The surface covered by this nanobody on the SUKH-4 immunity protein from Actinomycetes is made of loops and neighboring helices, with acidic side chains scattered among aromatic ones. The direction of every change in binding, like every structure, comes from computation and has not been checked by experiment.

Target sequence: MPLDEQQTWALLRELDEPGHWEVPHDFDGPAARARFERLAERLERLFDCSCEVDRHVQDASHLGRIVIPADATAALDQVTVTVSNFGGLVAVTLGNPGSYDEDEEREFFPASVRRRLEDELEALGYLPVSEHPLWTKYTGISGFDALYPPDRPPSWWDRFFDYL

Starting nanobody: QVQLVETGGGLVQAGGSLRLSCATSGFFFSFSRMGWYRQAPGKERELVASISSNGLTKYADSVKGRFTISRDNAKNTISLEMNSLKPDDTAVYYCNILSRRPRARDNWGQGTQVTVSS

Modelled complex:
């Protein structure tokens, strides 16, 4: 079960370490990579597909991304799984992150498919979060916003799930 | 890096038609949800039509039934066929990746002017 919005905000504020924009201070790269590879294998079996996997992510707050083609699910676009370097957080999105709002997602992304995906994520110790509250302006106190021009502030998505 | 070049605008009388084209480069076009936007003077830019990587389309109520968005993944282009044009459609038209990610949202072309006279 994904966190509700208030639980999500509490966790994001907890994970928002000053000076650690790419990975947390205690990041175990090999362990994170191994879990990500197991996830990719499980998703390919679950959906009987060859998923596109982005493994070579640098200068980012996310570890990698797995793309499930649309014809492998009942969803009306590809499904993207983005794994954060922080807190075991993972976001499941219809299409590329940020491409659909909540109403569109409800219409085009079957709840049963999302549940199957999230069950696999939880079985591997990941914590699924909704992308939708993360598109709001970053309001954390870690200083992350100083990396951006004042007229183009980052979002909470940028803090945990995107390139720096 | 991301480049978006809009063409096909012009002056047309009310009731007329235009077809806009958008040439793209510098991103994975075939996997991107794309949109056509417009901005009239003194107004905010608004989304008028969108198309998913798999061809699912959506339209703003103000253009529904009159505009048709399409894509050509082989040429990395999207198009907007505009019929039954009204003076209220007068604006600069832009294409872009439809995403709330700042880097996608911040790469705008020069746009193409559409002017509809009464």
């Amino acid at each position: 079960m994904p966190l509700d919005e208030q639980q999500t905000w509490a966790l994001l504020r907890e994970l928002d370490e000053p000076g650690h924009w790419e990975v947390p201070h205690d990041f175990d790269g090999p362990a994170a990579r191994a879990r990500f590879e197991r996830l990719a294998e499980r998703l390919e079996r679950l959906f009987d597909c060859s998923c596109e996997v982005d493994r070579h992510v640098q200068d980012a707050s996310h570890l990698g991304r797995i793309v499930i083609p649309a014809d492998a699910t009942a969803a009306l676009d590809q499904v993207t799984v983005t794994v954060s370097n922080f807190g075991g957080l993972v976001a499941v999105t219809l299409g590329n992150p940020g491409s659909y709002d909540e109403d569109e997602e409800r219409e085009f992304f079957p709840a049963s498919v999302r549940r199957r995906l999230e069950d696999e994520l939880e079985a591997l110790g990941y914590l699924p979060v909704s992308e939708h509250p993360l598109w709001t302006k970053y309001t954390g106190i870690s200083g992350f916003d100083a990396l951006y021009p004042p007229d183009r502030p980052p979002s909470w998505w940028d803090r945990f799930f995107d390139y720096l | 890096q991301v480049q978006l070049v809009e063409t096909g605008g012009g002056l047309v009388q009310a009731g007329g038609s235009l077809r806009l084209s958008c040439a793209t480069s510098g991103f994975f076009f075939s996997f991107s949800r794309m949109g056509w936007y417009r901005q009239a003077p003194g107004k905010e830019r608004e989304l008028v039509a969108s198309i998913s990587s798999n061809g699912l389309t959506k339209y703003a109520d103000s253009v529904k039934g009159r505009f048709t968005i399409s894509r050509d993944n082989a040429k990395n282009t999207i198009s907007l066929e505009m019929n039954s044009l009204k003076p209220d459609d007068t604006a600069v038209y832009y294409c872009n990746i439809l995403s709330r990610r700042p880097r996608a949202r911040d790469n705008w072309g020069q746009g193409t002017q559409v002017t509809v006279s009464s």

Numbering runs sequentially along each chain and follows no antibody scheme. At the start, the binder's CDR1 and CDR2 loops face target Leu76 to Gln78, Glu104 and Phe108. CDR3 follows the target loop from Pro97 to Tyr100 and reaches Trp135. Mutations are always in the binder, and each variant is compared with the parent sequence, the best design up to that point.

With histidine in place of Arg33 in CDR1 and arginine in place of Asp106 in CDR3, predicted affinity decreases. In the parent, Arg33 forms a salt bridge with target Glu104 and a hydrogen bond to the target Ser99 backbone, while Asp106 lies against target Arg152. The variant has no reliable pose. A lost salt bridge and a new pairing of positive charges are both plausible causes.

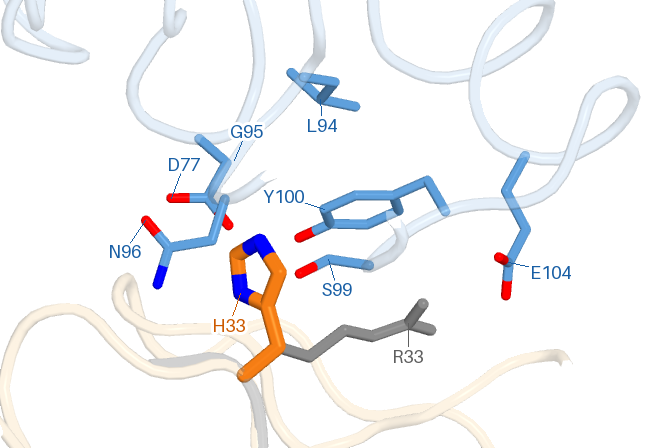
Histidine in place of Arg33, overlaid on the parent pose near target Ser99, Tyr100 and Glu104, with the old side chain gray, the new one orange and target residues blue. Dashes in these pictures mark polar contacts in a single prediction; the description keeps to bonds found in a majority of the models.

Asparagine in place of Ser52 in CDR2, with tyrosine in place of Arg100 in CDR3, is strongly favored by the calculation. Ser52 hardly reaches the target, whereas the longer asparagine hydrogen-bonds to target Tyr100 and the target Leu76 backbone. The new tyrosine gives up arginine's contacts with target Glu131, His132 and Trp135, lying instead along target Ser99 to Asp101 and hydrogen-bonding to Glu104. The mutations cannot be credited separately here, and both enter the parent sequence.

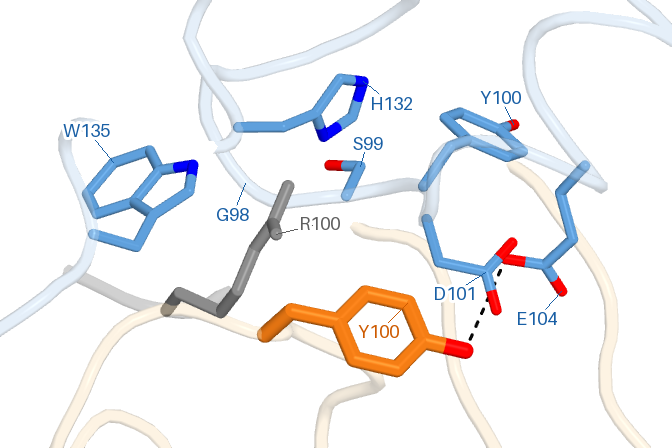
Tyrosine in place of Arg100, with target Gly98 to Asp101, Glu104 and Trp135.

The next variant has tyrosine in place of Arg33, lysine in place of Asn54 in CDR2, and leucine and valine in place of Tyr100 and Arg101 in CDR3. Computed binding goes down sharply. The nanobody moves to a different pose, with its new hydrophobic side chains around target Leu11, Leu127 and Val129, and the lysine paired with target Asp26. Losing the salt bridges of Arg33 and Arg101 may help explain the move.

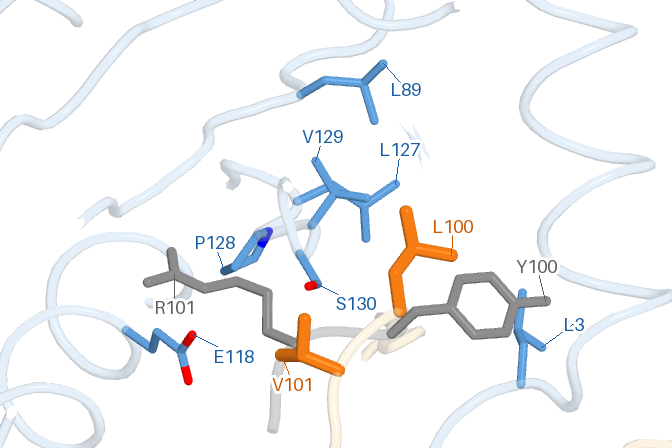
Leucine and valine in place of Tyr100 and Arg101, with the parent overlaid on the variant's pose near target Leu3 and Leu127 to Val129.

Phenylalanine in place of Ser53 in CDR2 is expected to give a much weaker binder. The serine hydrogen-bonds to target Asp77, and no dependable pose emerges without it. A bulky ring with no hydrogen-bond donor probably fits poorly beside that carboxylate.

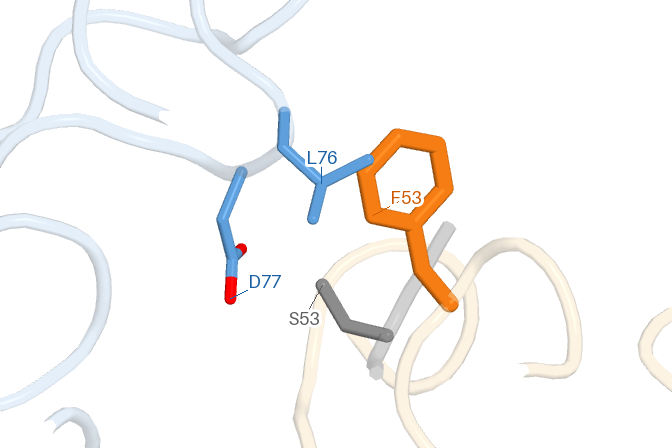
Phenylalanine in place of Ser53, beside target Leu76 and Asp77.

With alanine in place of Tyr100, predicted affinity decreases steeply. The backbone hydrogen bond to target Gly98 survives, but a methyl group cannot reproduce the bond to target Glu104 or the packing on target Ser99. The pose shifts, and binder Lys58 and Arg101 lose salt bridges to target Glu104 and Asp158, respectively. The larger side chain seems to help position the whole binder.

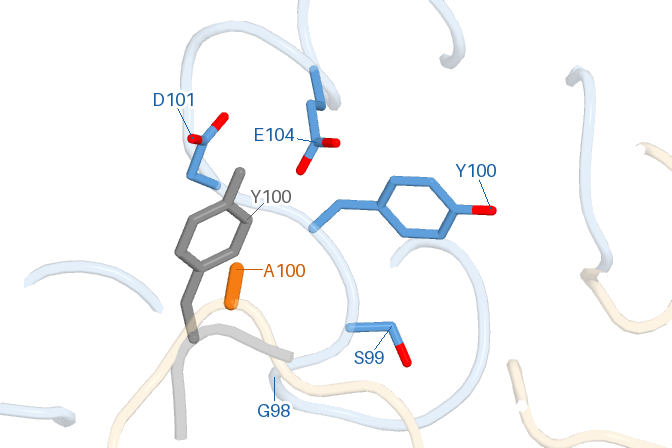
Alanine in place of Tyr100, with target Gly98 to Asp101 and Glu104.

Arginine in place of Tyr100, restoring the starting residue, is disfavored by the calculation. It regains the salt bridge to target Glu131 and contacts with target His132 and Trp135. However, binder Arg101 loses target Asp158, and binder Pro102 leaves target Trp135. In this version of CDR3, tyrosine appears to suit the neighbors better, and it evidently contributed to the earlier gain.

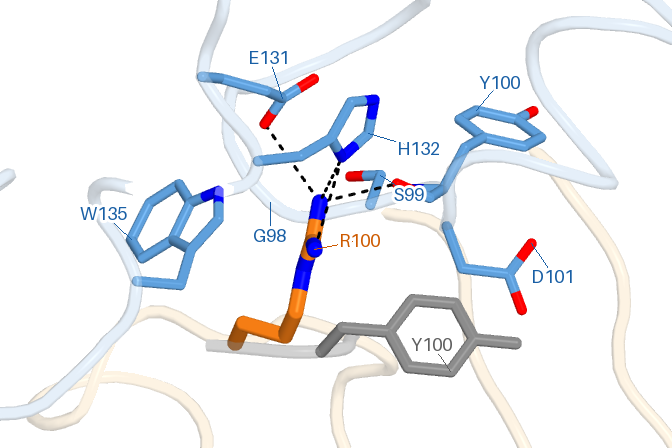
Arginine in place of Tyr100, with target Gly98, Glu131, His132 and Trp135.

Isoleucine in place of Lys58 in CDR2 comes with three CDR3 mutations: arginine in place of Leu98 and glycine in place of both Arg101 and Arg103. Computed binding falls a long way. Lys58 had paired with target Glu104 and Arg101 with target Asp158 and Asp162, while Leu98 grazed target Ser99 and Arg103 lay against target Arg152. The variant cannot be placed with confidence. The glycines may loosen the loop, but no single cause can be identified.

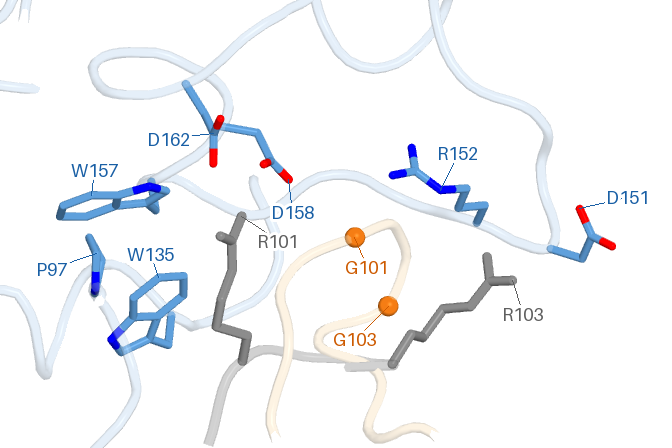
Glycine in place of Arg101 and Arg103, overlaid on the parent pose near target Trp135, Arg152, Asp158 and Asp162.

Threonine in place of Arg33 is strongly disfavored by the calculation. No reliable pose remains, and this time the mutation stands alone. Threonine is short and neutral, so it presumably cannot span the target Ser99 backbone, Tyr100 and Glu104 as arginine does.

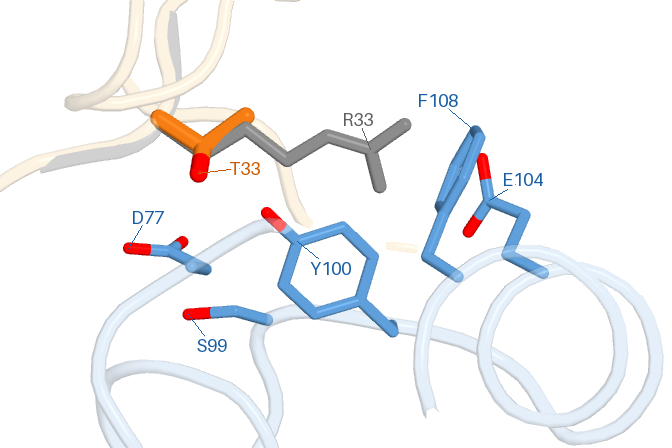
Threonine in place of Arg33, overlaid on the parent pose near target Ser99, Tyr100 and Glu104.

A variant with arginine in place of Asn52 is expected to be a far weaker binder. The compact amide links the target Leu76 backbone to target Tyr100, and with arginine the pose becomes uncertain. Acidic residues lie nearby, but the space may be too tight for so long a side chain.

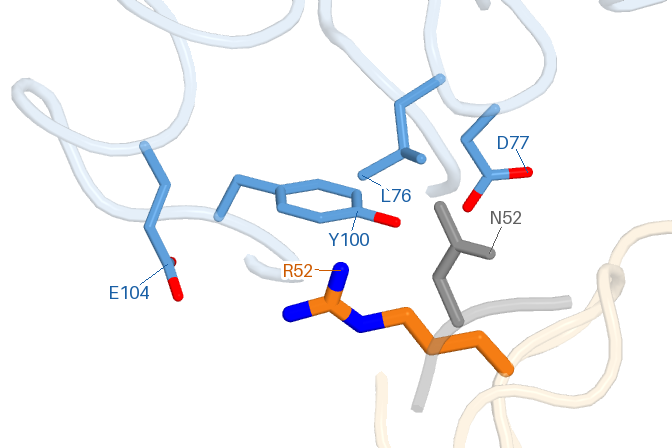
Arginine in place of Asn52, with target Leu76, Asp77, Tyr100 and Glu104.

With phenylalanine in place of Tyr100, computed binding goes down. The ring still rests along target Ser99 to Asp101, but the hydrogen bond to target Glu104 disappears with the hydroxyl. Binder Pro102 and Arg103 also lose their packing. Since alanine costs more, both the ring and its hydroxyl appear to contribute.

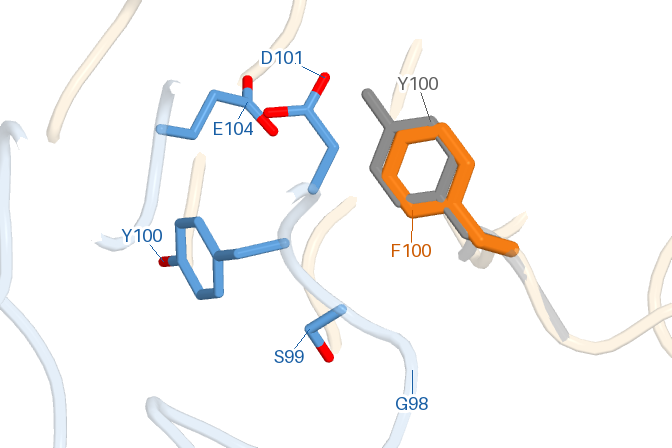
Phenylalanine in place of Tyr100, with target Gly98 to Asp101 and Glu104.

Tyrosine in place of Asn52 is combined with histidine in place of both Ser99 and Arg101 and threonine in place of Arg103, the latter three in CDR3. Predicted affinity decreases greatly. The parent uses these positions to reach the target Leu76 and Gly98 backbones, Asp158, Asp162 and Arg152, whereas the variant has no trustworthy pose. Crowding at binder position 52 would fit the arginine result, though any of the mutations could be responsible.

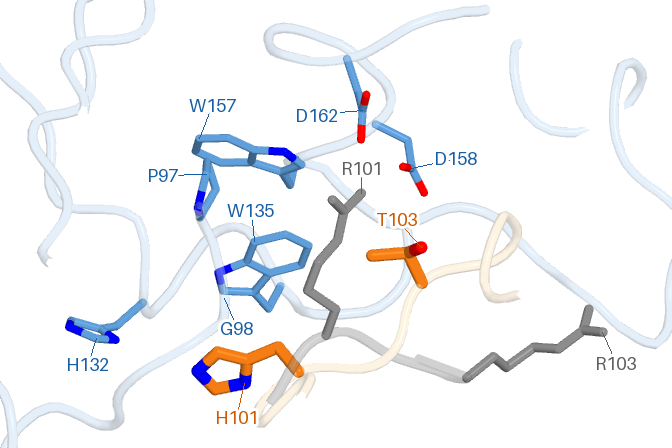
Histidine and threonine in place of Arg101 and Arg103, with target Trp135, Asp158 and Asp162.

Tyrosine in place of Arg33, with phenylalanine in place of Pro102 in CDR3, is heavily disfavored by the calculation. Again the pose is uncertain. Tyrosine cannot replace the salt bridge to target Glu104, and removing the proline that rests on target Trp135 may also reshape the loop.

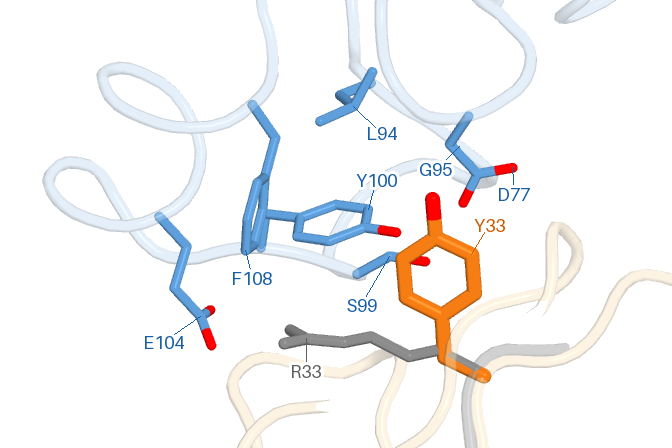
Tyrosine in place of Arg33, overlaid on the parent pose near target Ser99, Tyr100 and Glu104.

With leucine in place of Lys58, computed binding goes up. The salt bridge to target Glu104 is lost, but packing on target Phe108 remains, and binder Asn52 and Asn54 settle against target Asp77 and Ala70, respectively. A nonpolar side chain probably suits the phenyl ring better, and Glu104 still has binder Arg33 as a partner. Leu58 joins the parent sequence.

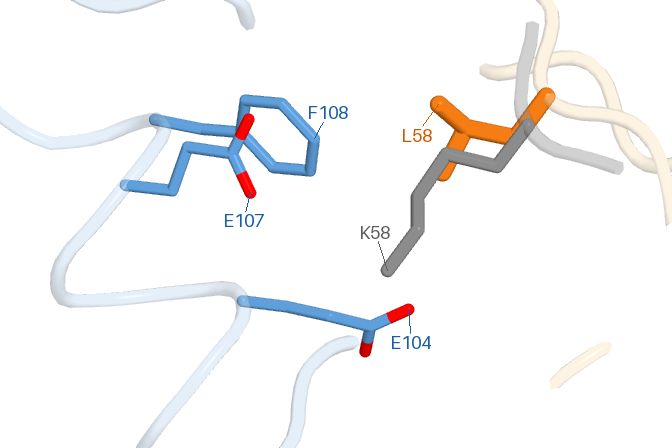
Leucine in place of Lys58, with target Glu104, Glu107 and Phe108.

Arginine in place of Tyr100, with leucine in place of Ala104 in CDR3, is expected to give a weaker binder. Neither residue at position 104 makes lasting contact with the target. The arginine reaches target Glu131 and Trp135 again, while binder Arg101 loses target Pro97 and Asp158. This echoes the single arginine mutation, although an effect of the leucine cannot be excluded.

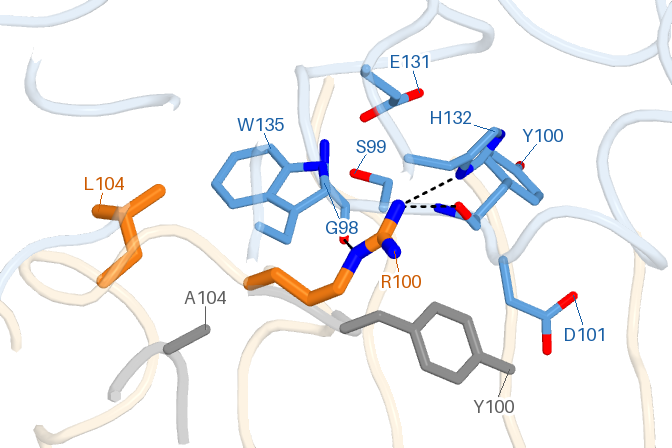
Arginine in place of Tyr100 and leucine in place of Ala104, with target Gly98, Glu131, His132 and Trp135.

Another variant carries threonine in place of Phe28 in CDR1, arginine in place of Tyr100, and serine in place of both Arg101 and Arg103. Predicted affinity increases. Arg100 makes its familiar contacts with target Gly98, Glu131 and Trp135, and position 28 has no steady contact before or after. The serines give up the salt bridges of the arginines they replace, but binder Arg105 now pairs with target Asp158, and the like-charge approach to target Arg152 is gone. Arg100 may work better in a less crowded, less positive loop, though no mutation is isolated. All four are carried forward.

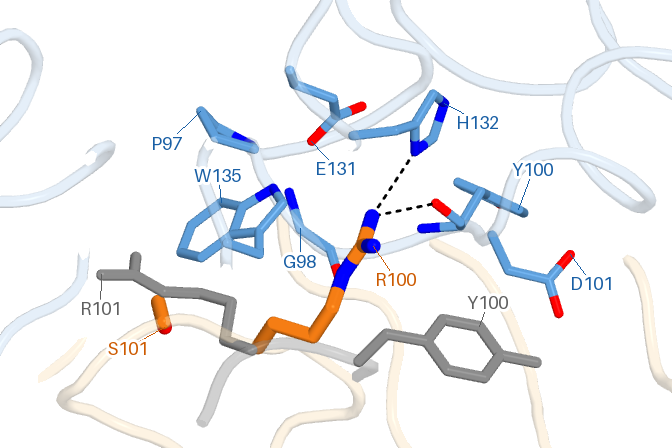
Arginine and serine in place of Tyr100 and Arg101, with target Pro97, Gly98, Glu131 and Trp135.

Alanine in place of Ser101 is favored by the calculation. Serine only brushes target Pro97 and Trp135, whereas alanine packs against the tryptophan, whose broad nonpolar face likely prefers a methyl group to a hydroxyl. Binder Pro102 gains contact with target Asp158, although Arg100 loses its hydrogen bond to target His132. The parent sequence takes on Ala101.

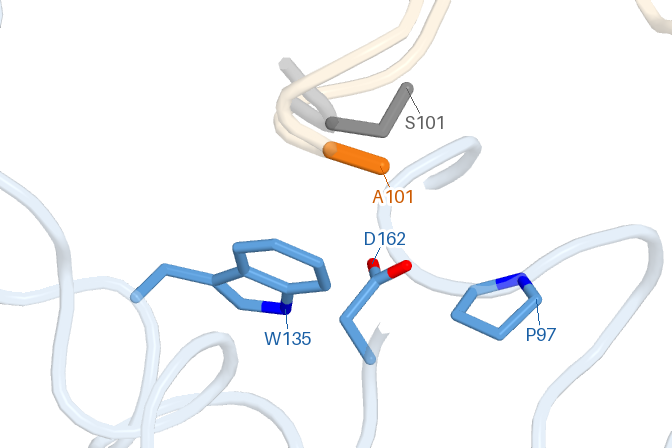
Alanine in place of Ser101, with target Pro97, Trp135 and Asp162.

With histidine in place of Phe31 in CDR1, leucine in place of Asn54, valine in place of Arg100 and isoleucine in place of Ala101, computed binding drops sharply. The leucine packs on target Ala70 and Asp77, and the valine and isoleucine both touch target Trp135. But histidine loses Phe31's packing on target Glu52 and Gln78, and valine lacks Arg100's salt bridge to target Glu131 and its side-chain bonds to the target backbone. The added nonpolar contact apparently does not compensate, though the blame cannot be assigned to one mutation.

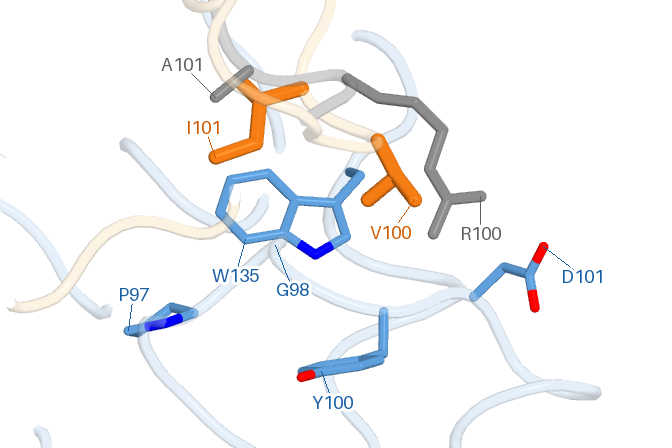
Valine and isoleucine in place of Arg100 and Ala101, with the parent overlaid on the variant's pose near target Gly98, Asp101 and Trp135.

The best design overall is the variant that introduced Ala101. It differs from the start by Thr28, Asn52, Leu58, Ala101 and Ser103, has a confidently modelled interface, and is expected to be a much stronger binder.

Final nanobody: QVQLVETGGGLVQAGGSLRLSCATSGFTFSFSRMGWYRQAPGKERELVASINSNGLTLYADSVKGRFTISRDNAKNTISLEMNSLKPDDTAVYYCNILSRAPSARDNWGQGTQVTVSS

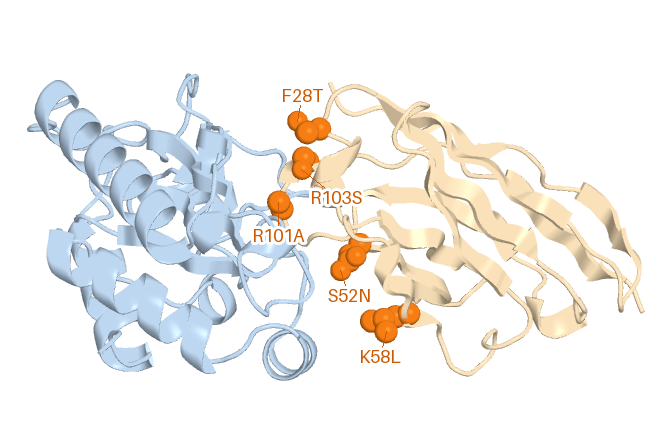
The final complex, with the target pale blue, the binder pale orange and side chains that differ from the start as orange spheres.

The predictions favor a binder that anchors on the target loop from Pro97 to Tyr100 and the acidic residues around it. Keep Arg33 for that loop and target Glu104, and keep compact polar residues, Asn52 and Ser53, facing target Leu76 and Asp77. Binder position 100 bonds to target Gly98 through its backbone and does best with a large side chain that also makes polar contacts. Tyrosine is preferred when Arg101 and Arg103 are present, while arginine serves in the best design, where those neighbors are small and Arg105 meets target Asp158.

Beside the target's aromatic rings, the predictions favor modest nonpolar side chains: Leu58, alongside Leu56, on target Phe108, and Ala101 on target Trp135. Avoid replacing Arg33, adding bulk at binder positions 52 and 53, or reducing position 100 to a small or purely nonpolar residue. Nor should positive charge be added simply because the surface is acidic, since the best design has shed several basic residues.